Interviewer: What stands out at this site on the DUF4352 domain-containing protein from a Chloroflexota bacterium?

Designer: An isoleucine on a target loop, offering a greasy side chain amid polar backbone groups. Every structure and binding effect here is a model's prediction, with nothing measured in an assay.

Interviewer: The target sequence is: MATSQAPAATAAPSLAPEPSQGTALLPDPSADHTIGERIVLSDFFEEQQAAITVVEAIQLRQSDPASGPQFAFLVEIEGLTASIHYNVQQFSMFDDESFEYQPEFGVQQPELEFGDLPKGRKVRGWLTFVGPDSSEYLELQWAPITTDPVFVRVLLP

The starting design, an 89-residue minibinder, is: MPEERSEAELQREIMRLYRALLRLKRKTRREAGKIIEKIEESEPGSPEYERYMAELERLLDPAGEKMDALMERYIAAGEELNEVRRRSR

A model of the two together, with the target as the first chain:
Amino acid sequence: MATSQAPAATAAPSLAPEPSQGTALLPDPSADHTIGERIVLSDFFEEQQAAITVVEAIQLRQSDPASGPQFAFLVEIEGLTASIHYNVQQFSMFDDESFEYQPEFGVQQPELEFGDLPKGRKVRGWLTFVGPDSSEYLELQWAPITTDPVFVRVLLP
Amino acid sequence: MPEERSEAELQREIMRLYRALLRLKRKTRREAGKIIEKIEESEPGSPEYERYMAELERLLDPAGEKMDALMERYIAAGEELNEVRRRSR
């Protein structure tokens, strides 16, 4: 029982997770990047542009068996330059056979929207994908215009 | 509103603009890399070195202007999509 409350004085407080409508995906400690890791993205000149953390990843409860499985990622983006543009269309998901999936809208709220993020500011939002029936892992890709893409791997339980 | 674009139209435009931005970035990096290779093979301060440095500038300045123009359209389309989605809730 060593969970600590985030102090309110030094950073935005960490909210307790709401009960999820699905099954948590797992960190992959062997991957270059995984859930919970703050990843800094730099441009070609090695100037830091943004940081991203995948805060949570879940497989949503499937209410219609004719629909494909849905996977949602809660991401947090932090601006590290004067302004960094973010939007959901910069994200893709890949399965363990390298098939690419595009984001779907209107599923898990609050969604990551389109915006500009000033230096020192943060935003959180959900990204949802219809994905494969089976896979050992999934990778979330963020490909901002100003940096090379980053991949964050999660394991299916 | 007869001028309001649908969510689907905006999503297609945003994806098209995003792909155009990525293509321009990749092309510019590839062409710049060839010039940078020539710079690295040149003696610093030589006439050859200065020619390739100027060539690099002639590549990067127009590419930056084209990127800025595409980026402006891309951001504006995203803002419009956000507004359309808010009104349809």

How do they meet?

Designer: That isoleucine is target I145. The binder's first helix runs along its loop, while the second lies across target H85 and F114. Each round is compared with the baseline, the best design so far.

Interviewer: What does K25L do to the binder?

Designer: Predicted affinity is lower. K25, on the first helix, hydrogen-bonds to the backbone of target I145 and T147. Leucine has no side-chain donor, which may be why the variant finds no reliable binding position. The starting design remains the baseline.

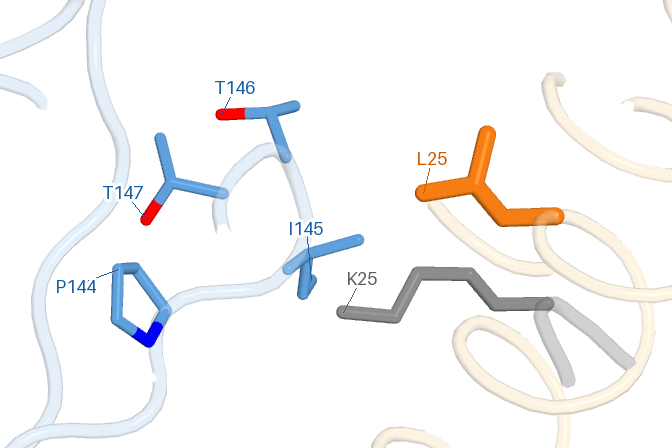
K25L beside target P144, I145, T146 and T147, with the old side chain gray, the new one orange and target residues blue. Only one of the repeated predictions is pictured each time, with dashes for its possible hydrogen bonds; the discussion ignores those that don't recur across predictions.

Interviewer: And L21V, Y74F and L81I together?

Designer: They come out far behind in the prediction. In the baseline, L21 on the first helix touches target I145. On the second, L81 meets target F114, and Y74 rests against target H85 while hydrogen-bonding to N87 and Q90. The variant has no trustworthy placement, and this round cannot separate the causes.

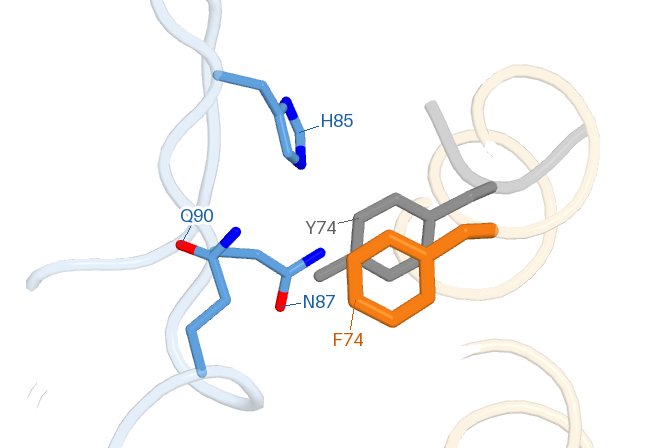
Y74F with target H85, N87 and Q90.

Interviewer: What about Y74F alone?

Designer: It is expected to reduce affinity sharply, again leaving the complex uncertain. Phenylalanine keeps the ring and removes only the hydroxyl, so the hydrogen bonds to target N87 and Q90 appear to be important. The tyrosine stays.

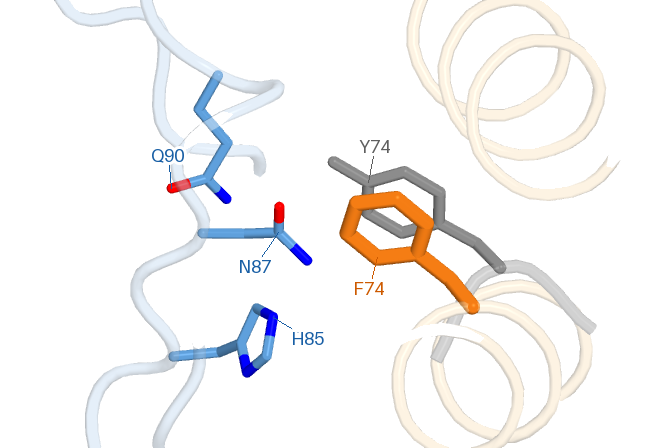
Y74F near target H85, N87 and Q90.

Interviewer: How does R29Y fare?

Designer: The modelled interaction gets stronger, making this the new baseline. This first-helix position trades a salt bridge with target D148 for contact with target F44. Covering an aromatic ring plausibly pays more than an ion pair competing with water. Binder A32 also reaches F44, and K25 leans on target I145, while Y74 picks up target F114 as I14 and L81 lose it.

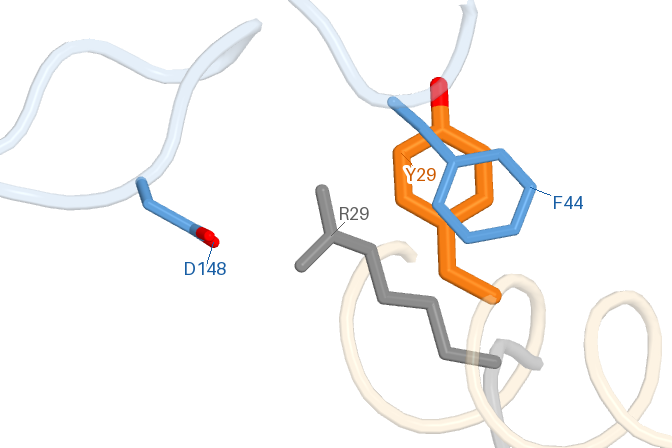
R29Y with target F44 and D148.

Interviewer: Next, K25L with Y74M and I75E?

Designer: That is expected to be a far weaker binder, so it is dropped. The model cannot place it convincingly. K25 and Y74 both lose their hydrogen-bonding groups, and a charge replaces I75, which sat against target H85. The result fits the earlier losses at 25 and 74, leaving the glutamate's share unknown.

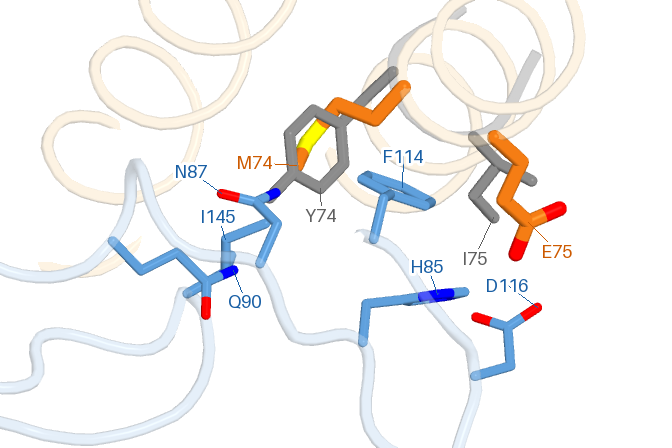
Y74M and I75E laid onto the earlier design's pose, with target H85, N87, Q90, F114, D116 and I145.

Interviewer: What happens with I14L, Y18T and R19Q?

Designer: Predicted affinity is much lower, and none is kept. All sit on the first helix, where I14 touches target Q89 and R19 has no regular partner. Y18 lies against target Q90 and I145 and hydrogen-bonds to the A143 backbone. Threonine is probably too short for that job, but the binding geometry is unresolved and no substitution is isolated.

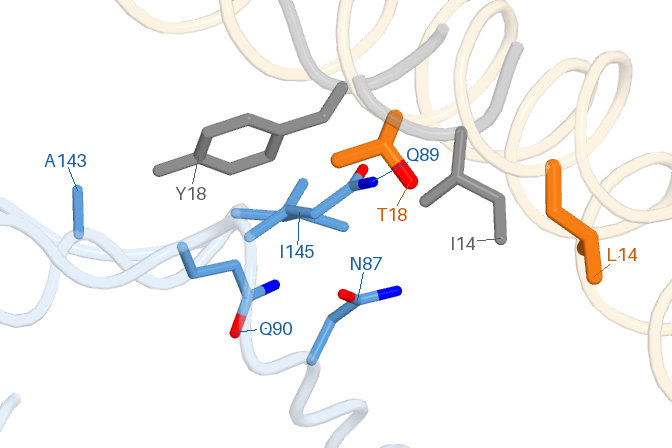
Y18T and I14L with target N87, Q89, Q90, A143 and I145.

Interviewer: And K25R, I75V and E79K?

Designer: They come out ahead in the prediction and enter the baseline. R25 keeps a hydrogen bond to the target I145 backbone, touches T146 and forms a salt bridge with D148, which suits its long side chain and multiple donors. On the second helix, V75 meets target F114 as well as H85. K79 only grazes F114, but replaces a negative charge near target D116, presumably easing repulsion. The credit belongs to the group.

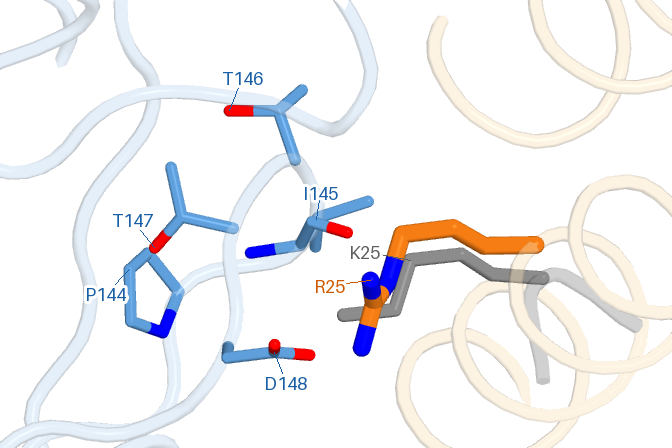
K25R with target P144, I145, T146, T147 and D148.

Interviewer: What does L21I do?

Designer: The modelled interaction gets weaker, so leucine stays. Both side chains touch target I145, and elsewhere the variant even gains contacts, binder I14 with target Q89 and binder R86 with target E113. The contacts don't explain the loss, though isoleucine's branching close to the backbone may fit this helix less well.

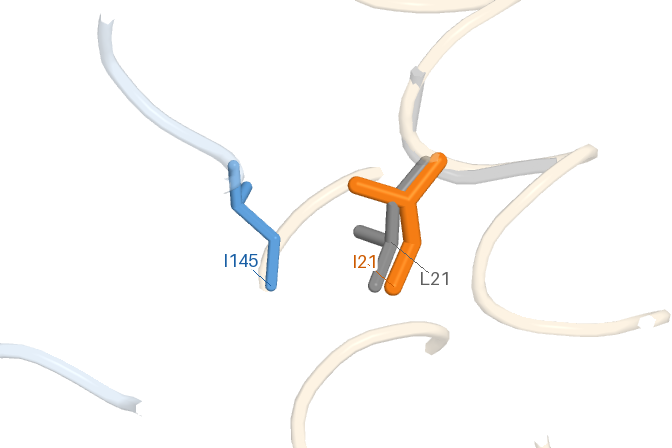
L21I beside target I145.

Interviewer: How about G33E, M71I and L81D?

Designer: Together they are expected to enhance affinity, and all are carried forward. G33, on the first helix, hardly reached target F44, whereas glutamate lies against it, probably through its carbon stem. On the second helix, I71 keeps target H85 but gives up I145, and position 81 has no lasting contact before or after. Binder Q11 also gains a hydrogen bond to target Q89, and binder N82 and R86 engage target E113. No single substitution can claim the gain.

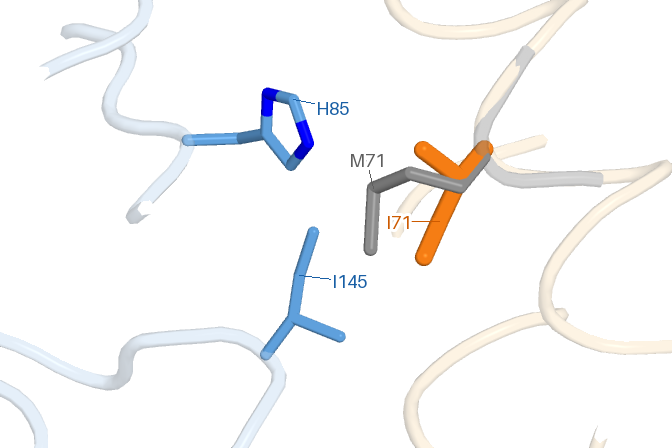
M71I with target H85 and I145.

Interviewer: What of Y18K, L21I and Y29I?

Designer: This variant falls far behind in the prediction, with no dependable arrangement on the target. It removes the Y18 ring beside target Q90 and I145 and the Y29 ring against target F44, and repeats the unfavorable L21I. Losing those broad surfaces probably matters, in unknown proportions. The baseline holds.

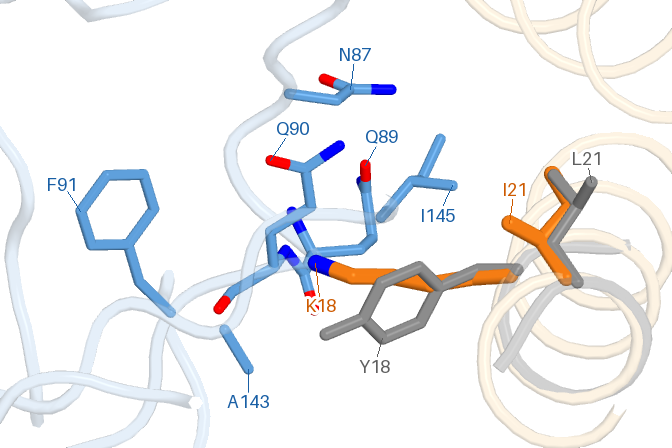
Y18K and L21I laid onto the earlier design's pose, with target N87, Q89, Q90, F91, A143 and I145.

Interviewer: And L60P?

Designer: It is expected to be a weaker binder and is set aside. Leucine and proline both touch target F45, so the contacts offer no explanation. Proline lacks a backbone hydrogen-bond donor and may disturb this part of the second helix.

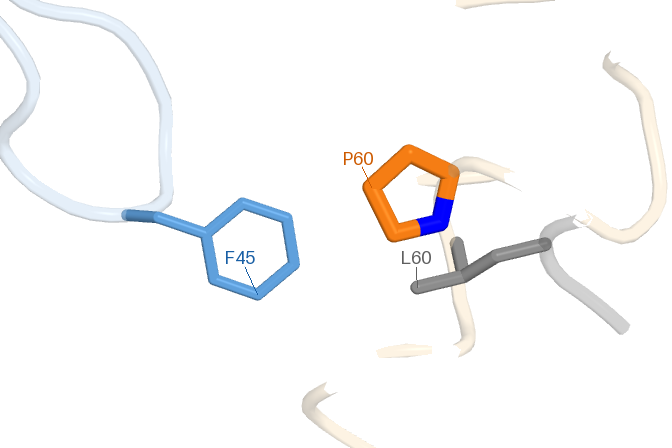
L60P beside target F45.

Interviewer: What do L22W, N82R and R89Y give?

Designer: Much lower predicted affinity, so they are discarded. L22, on the first helix, only brushes target P144 and I145. N82, on the second, sits against target E113 and F114 and hydrogen-bonds to the F114 backbone. R89, in the binder's tail, pairs with E113. Added bulk or lost polar contacts could be responsible, but the model settles on no clear complex to inspect.

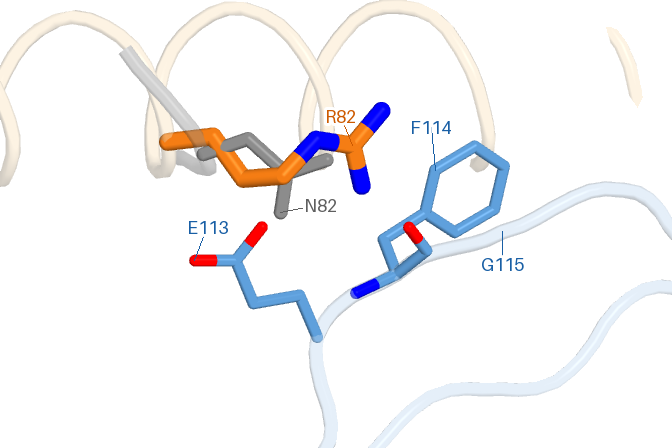
N82R laid onto the earlier design's pose, with target E113, F114 and G115.

Interviewer: And Y29L, E33W and V75W?

Designer: The modelled interaction gets much weaker, and the baseline stands. Positions 29 and 33 still touch target F44, and 75 still touches target H85 and F114. Binder R25 swaps a hydrogen bond to the target T147 backbone for simple contact, and binder E7 replaces Q11 at target F105. Those shifts hardly explain so large a drop. Perhaps the tryptophans crowd the interface, or leucine covers F44 less well.

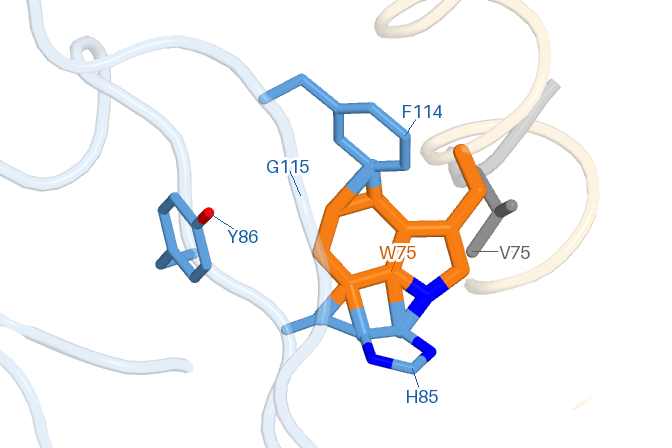
V75W with target H85, Y86, F114 and G115.

Interviewer: How do R16K, Y49W and P62A fare?

Designer: Predicted affinity is about the same, so they are not adopted. Position 16 on the first helix and 49 and 62 on the second have no consistent target contact in either version, which probably explains the tolerance. Binder E7 again displaces Q11 at target F105, and binder R89 gains a salt bridge with target E111, without net benefit.

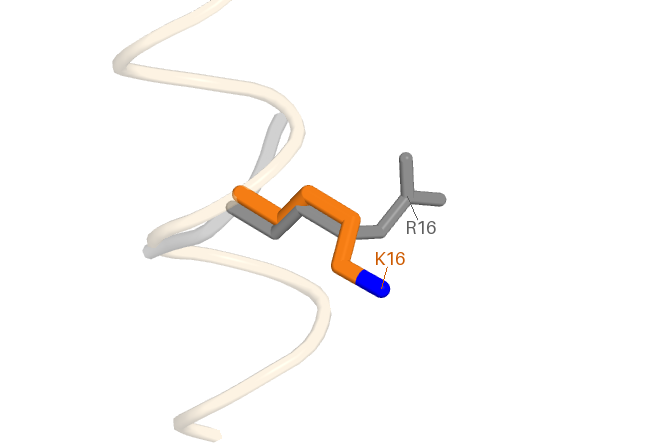
R16K, with no target residue close enough to be drawn.

Interviewer: What about Q11N?

Designer: It comes out level in the prediction, and glutamine stays. The shorter amide, early in the first helix, keeps the hydrogen bond to target Q89 but loses contact with F105. Binder N82 also slips off target E113. Those lost contacts seem to contribute little.

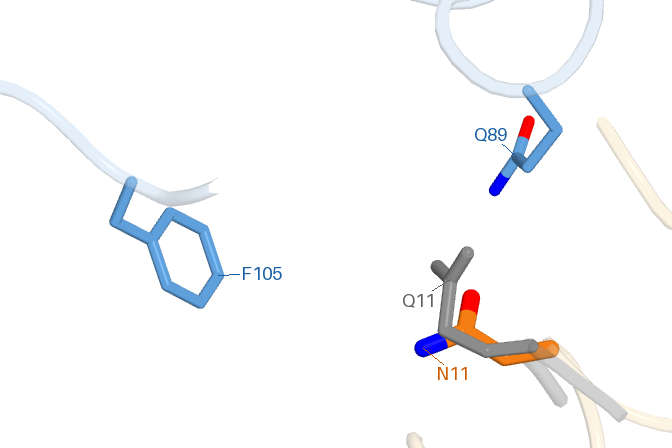
Q11N with target Q89 and F105.

Interviewer: And Q11N with V75I and G78N?

Designer: That combination is expected to reduce affinity greatly and is not kept. G78, on the second helix, skimmed target F114, whereas asparagine hydrogen-bonds to target N87. But position 75 loses target H85 and F114, binder I71 loses H85, N82 loses E113 and its F114 backbone bond, and N11 scarcely reaches target Q89. Q11N alone was neutral and earlier baselines carried I75, so I suspect the added side chain at 78 pushes the helix away, though it is never tested alone.

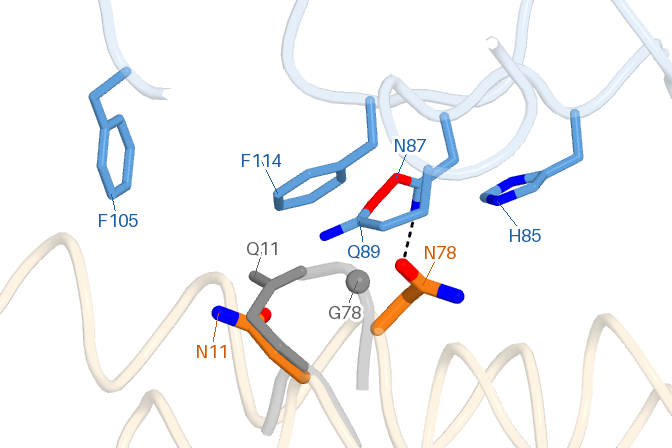
G78N and Q11N with target H85, N87, Q89, F105 and F114.

Interviewer: What does E37A do?

Designer: The modelled interaction is essentially unchanged, and so is the baseline. Neither side chain at this first-helix position engages the target steadily. Binder Q11 loses contact with target F105, again at no apparent cost.

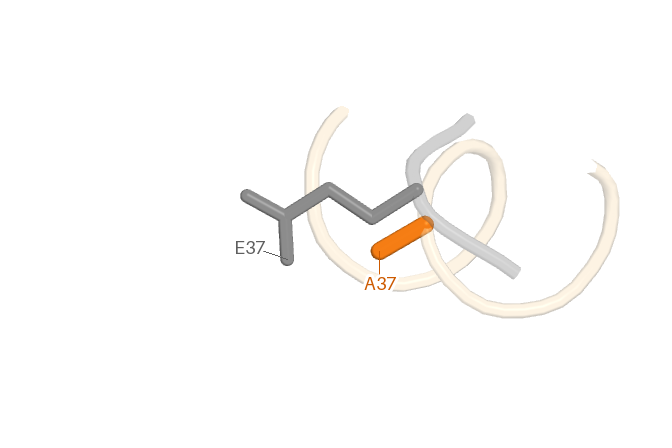
E37A, with no target residue near enough to be drawn.

Interviewer: Which design is best overall?

Designer: The one carrying K25R, R29Y, G33E, M71I, I75V, E79K and L81D. Its predicted affinity is far higher than the starting design's, and its interface is modelled with confidence.

Its sequence is: MPEERSEAELQREIMRLYRALLRLRRKTYREAEKIIEKIEESEPGSPEYERYMAELERLLDPAGEKMDALIERYVAAGKEDNEVRRRSR

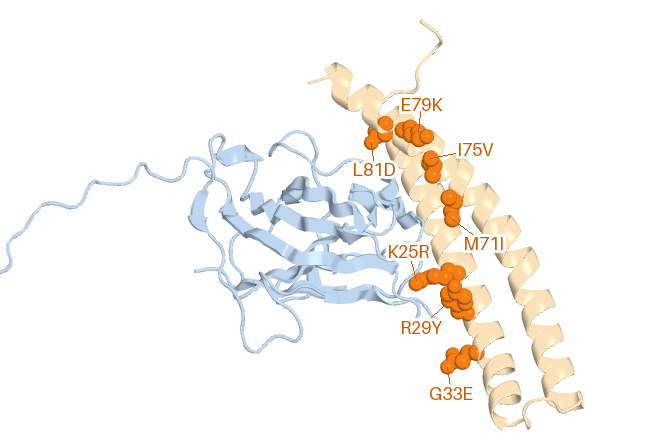
The whole final complex, with the target pale blue, the binder pale orange and side chains that differ from the start as orange spheres.

Interviewer: So what does this target want from a binder?

Designer: The predictions favor hydrophobic cover combined with well-placed hydrogen bonds. Around target I145, they favor leucine at binder position 21, tyrosine at 18 reaching the A143 backbone, and a long, positive donor at 25, where arginine also reaches D148. The clearest requirement is tyrosine at 74, with its hydroxyl directed at target Q90.

Target F44 suits an aromatic ring at binder position 29, supported by A32, E33 and I36, while F45 takes L60. Over target H85 and F114, the favored design has compact side chains at 71 and 75, glycine at 78 and asparagine at 82. Its arginines at 85, 86 and 89 pair with target E111 and E113, and position 79, near target D116, is no longer acidic.

The predictions argue against removing the polar groups at 25 and 74, isoleucine at 21 and proline at 60. Less certainly, because those substitutions came in groups, they disfavor losing the ring at 18 or adding bulk at 75, 78 and 82.